Designing a minibinder against the Rickettsia RP600 homolog

The target is the uncharacterized protein RP600 homolog from Rickettsia rickettsii, possibly a single domain of it.

Target sequence: MSVQNICSTKAYDMLISNDNAFLVDVRTREEWQQVGIPHLDNKNKMLFLSWQLNKDFEDNFLSIINDKIHAIIFFLCRSGYRSFIAANFITNIGYKNCYNISDGFEGNNQDKGWKQNNLPWQF

Starting binder sequence: SNTHAFLLAGEIITFTKKQMGELAQGLIKFAATGKPLTEDAFRAIAKSLEAFKGLTDDQIRDLKDKVR

This is the structural model for those sequences.
């Protein structure tokens, strides 16, 4: 089942307008510390869970989201690649409202990304 | 966007969302085995897929680094 791509600006609009929407940053701890992280006023909507292609990622995700299978979940990485795989992984376990933020935090060859689009972020 | 562009070993290569979805499903199926995703394992997965089988070893290494 193919996950929908969405740009960071649209994802942000949906995050701030939907109580049932969550952002999962799947970058490494080093990336969070050195490049910065997204900022949401409601900290409960912001999750940091480094991507791993294994059962540990699934278990950690479930421990945080806690059976909210109808939640709208946006996956974010640097450039939209890791987050696409992660979104597909979580979709396969039963979360049907997963989105990939395809321009990422730092952008890619096609788009600027969260940071360069001046969406809220911090160190 | 229905495409994903990668810089792989100095070359820009574009895959459709469908092709990237096939890679994602191959990786998910591999994860169910519980085995670590080594470079050799990733290469075998990529080489099994029409859109990826033509990549050089250096391009496959770069692709793994971008999706890991």
């Amino acid at each position: 089942m193919s996950v929908q791509n969405i740009c960071s600006t649209k994802a942000y609009d949906m995050l701030i307008s939907n109580d049932n929407a969550f952002l999962v940053d799947v970058r490494t701890r080093e990336e969070w510390q050195q490049v910065g992280i997204p900022h949401l006023d409601n900290k409960n909507k912001m999750l940091f869970l480094s991507w791993q292609l294994n059962k540990d990622f699934e278990d950690n995700f479930l421990s945080i989201i806690n059976d909210k299978i109808h939640a709208i979940i946006f996956f974010l990485c640097r450039s939209g690649y890791r987050s696409f795989i992660a979104a597909n992984f979580i979709t396969n376990i039963g979360y049907k409202n997963c989105y990939n933020i395809s321009d990422g935090f730092e952008g890619n060859n096609q788009d600027k990304g969260w940071k360069q689009n001046n969406l809220p972020w911090q160190f | 966007s229905n495409t994903h562009a990668f810089l792989l070993a100095g070359e820009i290569i574009t895959f459709t969302k469908k092709q990237m979805g096939e890679l994602a499903q191959g990786l998910i199926k591999f994860a169910a085995t519980g085995k670590p995703l080594t470079e050799d394992a990733f290469r075998a997965i990529a080489k099994s897929l029409e859109a990826f089988k033509g990549l050089t070893d250096d391009q496959i290494r770069d692709l793994k680094d971008k999706v890991r």

Nothing here is measured in a lab: the structures are predicted, and each effect is judged by a computed interface score.

1. What happens when the binder takes K to E at position 66, in helix 3, and R to V at position 68, in its tail? The mutant is superior to the start by the score and becomes the reference, the design that further edits build on. K66 rests against the target's Y81, whereas E66 only grazes Y81 and R82. Position 68 stays at the fringe of the target's W51 and R82. Removing two positive charges near R82 may ease repulsion, but neither edit is tested alone here.

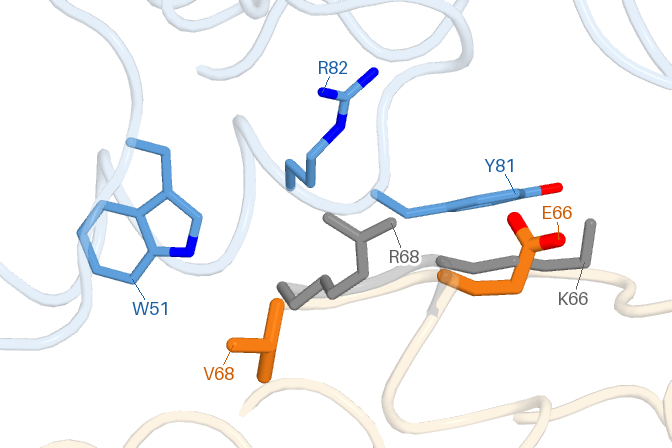
K to E at position 66 and R to V at position 68, with old side chains gray, new ones orange and the target's W51, Y81 and R82 blue. Each close-up shows one of several predicted models, with close polar atoms joined by dashes; a bond that most other predictions lack is treated as absent in the text.

2. How does H to F at position 4, in the binder's strand, fare? It is predicted to strengthen binding greatly and is carried forward. Histidine lies against the target's F84, while phenylalanine engages both Y81 and F84. A larger, nonpolar ring probably suits this aromatic patch better.

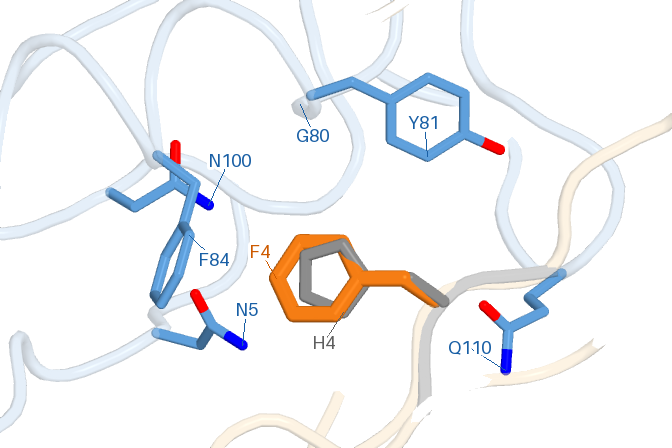
H to F at position 4, with target residues including N5, Y81 and F84.

3. Does S to D at position 1, the binder's N-terminus, matter? The score is about the same, so the reference stands. Both residues form a backbone hydrogen bond to the target's N5. Aspartate gives up serine's bond to the target's Q110, which appears dispensable.

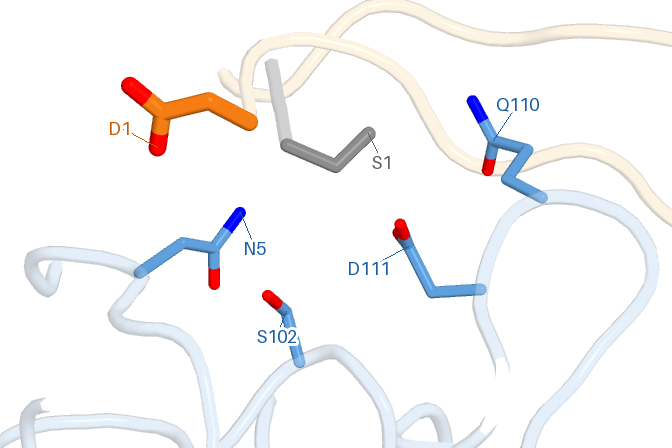
S to D at position 1, near the target's N5, S102, Q110 and D111.

4. What about A to R at position 5, in the strand, with E to P at position 50, in a loop? Predicted binding hardly moves, and neither edit is kept. R5 retains the backbone hydrogen bond to the target's Y81, adds others to N109 and Q110, and leans on Q110, all without evident benefit. Position 50 has no lasting contact with the target in either form.

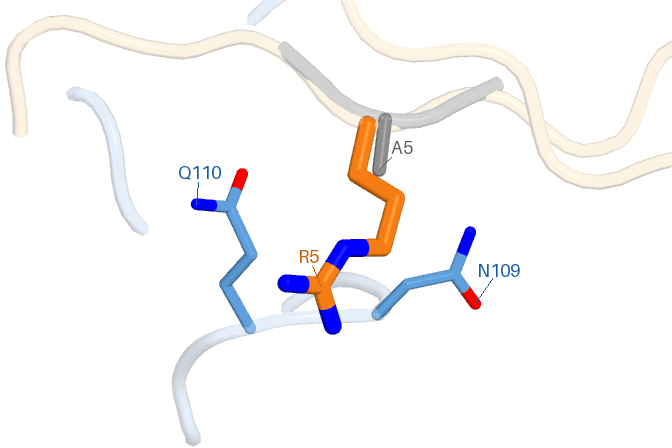
A to R at position 5, beside the target's N109 and Q110.

5. How does the strand respond to F to L at position 4 plus A to Q at position 5? This mutant is inferior by the score and is dropped. L4 still meets the target's Y81 and F84, and Q5 gains contact with the target's Q110 as the binder's S1 loses its bond there. Since position 5 tolerates arginine, losing the ring at position 4 is the likelier cause, though the edits are not separated.

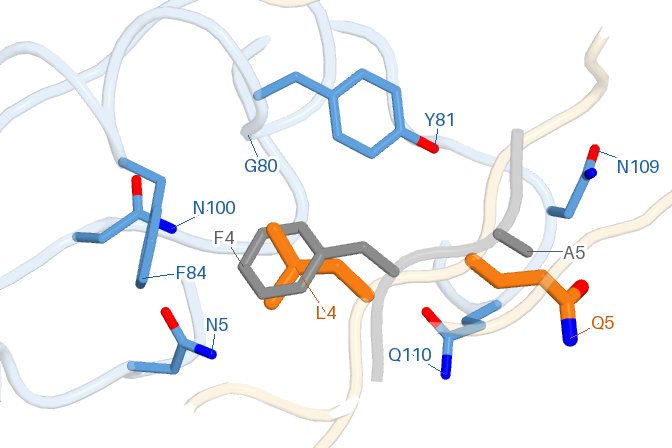
F to L at position 4 and A to Q at position 5, with target residues including Y81, F84 and Q110.

6. What follows from two edits in helix 1, A to F at position 24 and A to N at position 31? Together they are predicted to diminish binding sharply, and both are discarded. In the reference, A24 sits against the target's N88 and A31 against its L53. The mutant cannot be placed reliably on the target, so its contacts are unknown. Crowding at position 24 or a polar group beside L53 could be responsible.

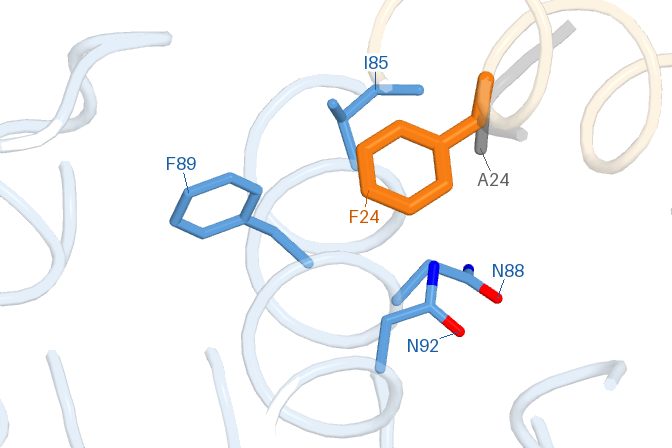
A to F at position 24, with the target's I85, N88, F89 and N92.

7. What does V to M at position 68 do at the binder's tail? It is predicted to boost binding and joins the reference. Valine only skims the target's W51, while methionine settles against W51 and L53. Its longer, flexible side chain seems to reach a hydrophobic patch that valine cannot.

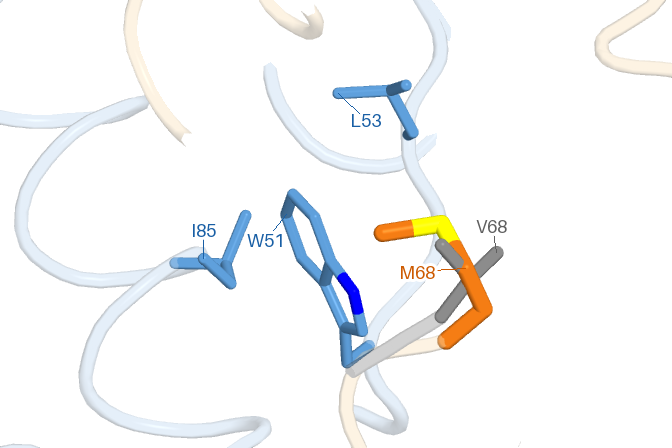
V to M at position 68, near the target's W51, L53 and I85.

8. How does F to I at position 6, in the strand, compare? The mutant is superior by the score and becomes the reference. Both side chains lie against the target's Y81, and the binder's M68 loses its packing with the target's W51, so the contacts do not explain the gain. Isoleucine's preference for strands may contribute.

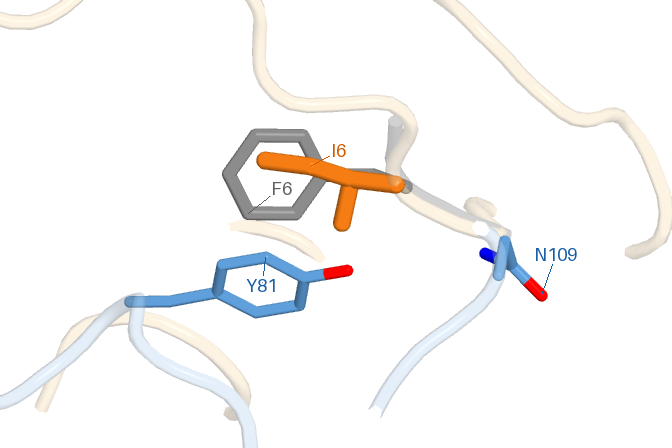
F to I at position 6, beside the target's Y81 and N109.

9. What is the effect of V to F at position 67, in helix 3? The edit is predicted to weaken binding, so valine stays. F67 keeps the backbone hydrogen bond to the target's W51 and the contact with I85, and also reaches Y81. Elsewhere the binder's T3 and Q25 gain hydrogen bonds, while its L27 parts from the target's L53 and I85. The bulky ring may shift how the binder sits.

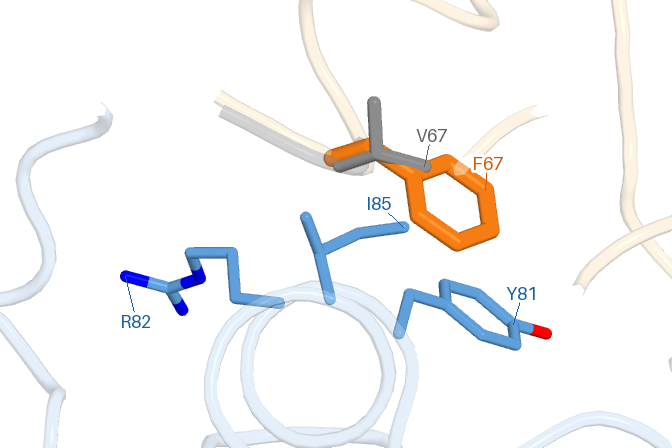
V to F at position 67, with the target's Y81, R82 and I85.

10. Does M to V at position 20, in helix 1, make a difference? The mutant is roughly level with the reference and is not adopted. Valine touches the target's F84 as methionine does, suggesting that a smaller hydrophobic residue is enough here.

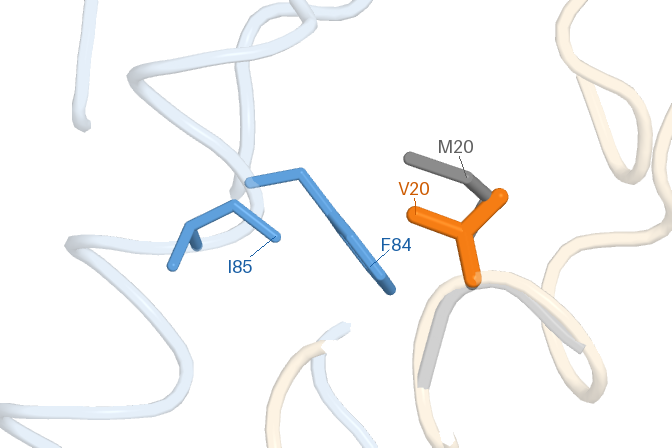
M to V at position 20, near the target's F84 and I85.

11. What if E to K at position 66 restores the starting residue? Predicted binding is essentially unchanged, and E66 remains. Lysine loses the salt bridge that glutamate now makes with the target's R78, but still rests on Y81. That charge pair seems to count for little, which hints that the first mutant's gain owes more to position 68.

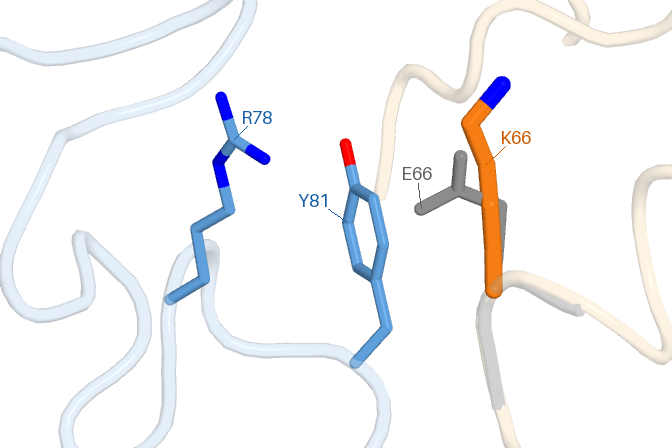
E to K at position 66, beside the target's R78 and Y81.

12. How does the strand take L to Q at position 7? The score barely shifts, and leucine is retained. Either residue only brushes the target's N109, so polarity probably matters little at this edge of the interface.

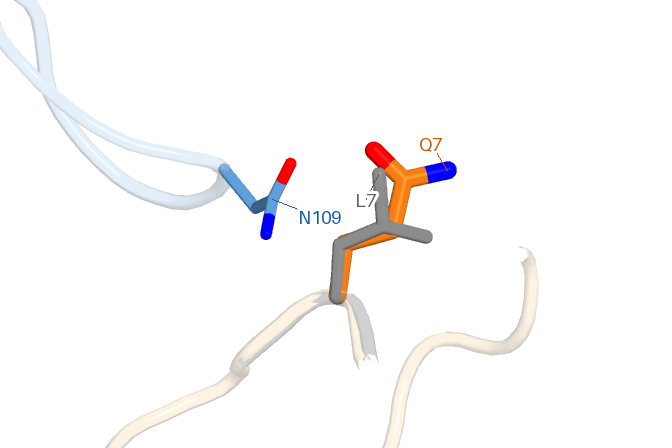
L to Q at position 7, with the target's N109.

13. What comes of K to Y at position 17, in helix 1? It leaves predicted binding about where it is and is not carried forward. Lysine hydrogen-bonds to the backbone of the target's V3 and lies along F84. Tyrosine meets the target's N5 instead, while the binder's S1 loses a backbone bond and its T3 gains one. These changes may offset each other.

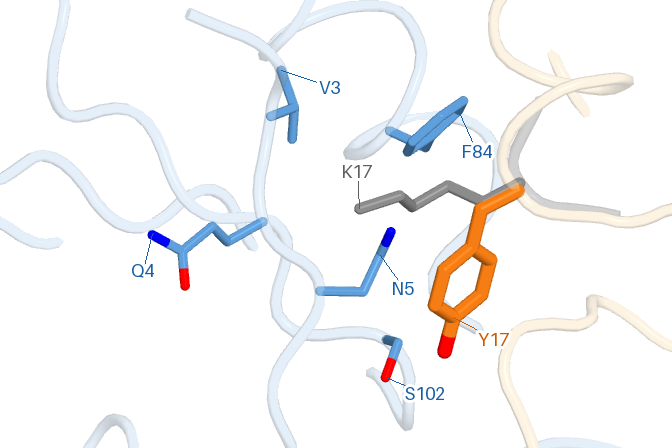
K to Y at position 17, with target residues including V3, N5 and F84.

14. What results from pairing S to D at position 1 with L to Y at position 27, in helix 1? The pair is inferior by the score and is set aside. D1 keeps the backbone bond to the target's N5, but Y27 leaves the target's L53 and I85 for W51. The binder's V67 loses its backbone bond to W51, and its M68 loses contact with L53. Because the position 1 edit is neutral alone in an earlier reference, tyrosine is the likely cause, perhaps by displacing the binder's tail.

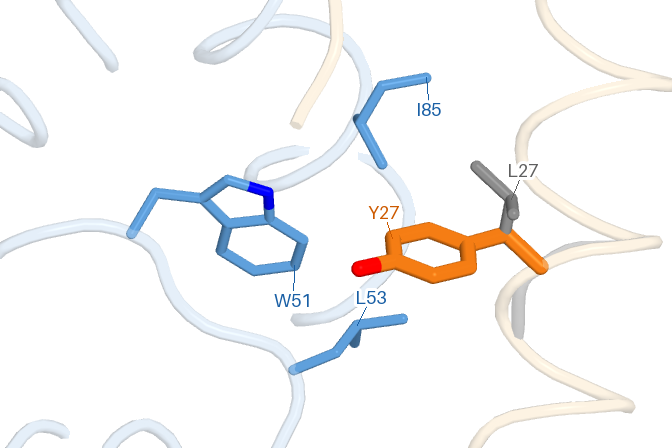
L to Y at position 27, near the target's W51, L53 and I85.

15. Where do A to V at position 31 and V to L at position 67 lead? The mutant scores much like the reference, which stays. V31 keeps alanine's contact with the target's L53, while L67 holds the target's W51 and I85 and adds Y81. The binder's L27 loses the same contacts as it does with F67, so that loss alone cannot explain phenylalanine's penalty. Leucine may simply be easier to accommodate than a rigid ring.

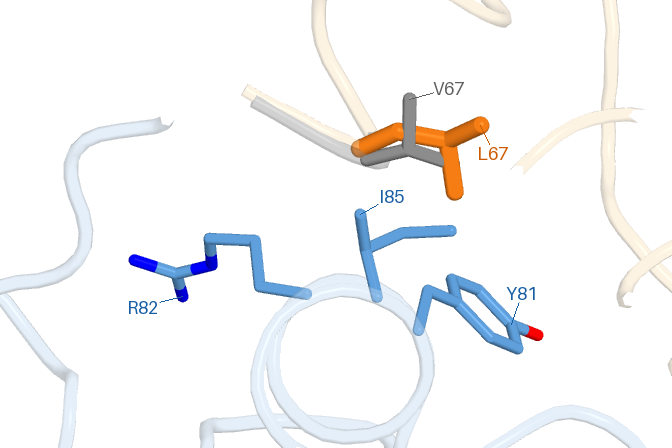
V to L at position 67, with the target's Y81, R82 and I85.

16. How does A to F at position 31 perform? Predicted binding is about the same, and alanine is kept. Phenylalanine extends beyond the target's L53 to N54, K55 and F89. There is apparently room here, but filling it brings no clear reward.

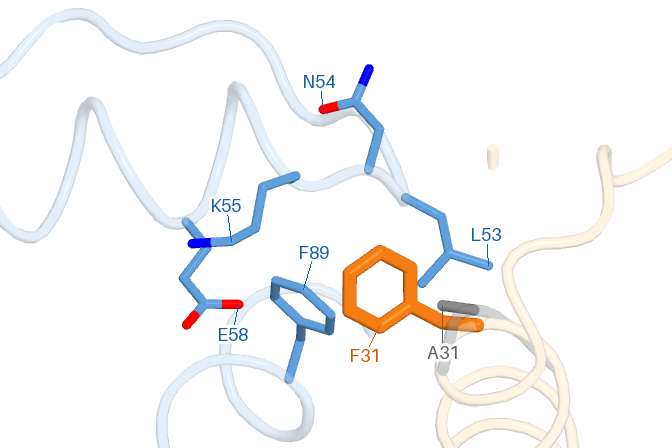
A to F at position 31, with target residues including L53, N54, K55 and F89.

The best design overall is mutant 8, which is far superior to the start by the score. It carries H to F at position 4, F to I at position 6, K to E at position 66 and R to M at position 68.

Final binder sequence: SNTFAILLAGEIITFTKKQMGELAQGLIKFAATGKPLTEDAFRAIAKSLEAFKGLTDDQIRDLKDEVM

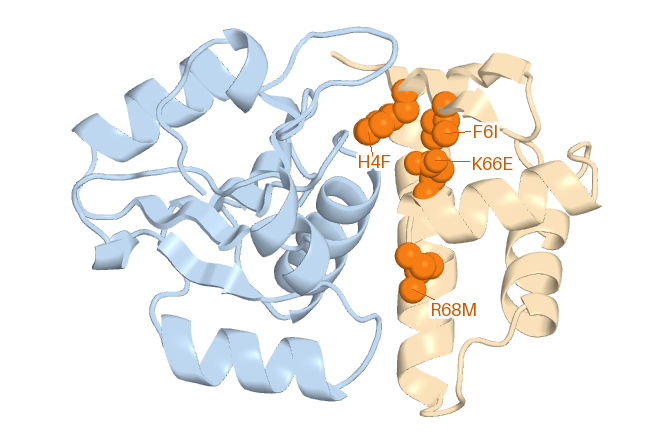
The whole final complex, with the target pale blue, the binder pale orange and side chains that differ from the start as orange spheres.

The predictions favor a binder that covers two largely hydrophobic areas of the target. At the target's Y81 and F84, they favor phenylalanine at binder position 4 and isoleucine at 6, with methionine or valine at 20. Position 5 ties the strand to the target through backbone hydrogen bonds, for which alanine suffices. Around the target's W51, L53 and I85, they favor leucine at binder position 27, valine or leucine at 67 and a long, flexible methionine at 68.

Binder positions 1, 7, 17 and 66 tolerate the alternatives tried, and 31 accepts larger nonpolar residues. The predictions argue against aromatic rings at 67 and probably 27, against histidine and probably leucine at 4, and strongly against combining phenylalanine at 24 with asparagine at 31. Overall, they favor well-fitted nonpolar side chains at these two areas over extra contacts around the rim.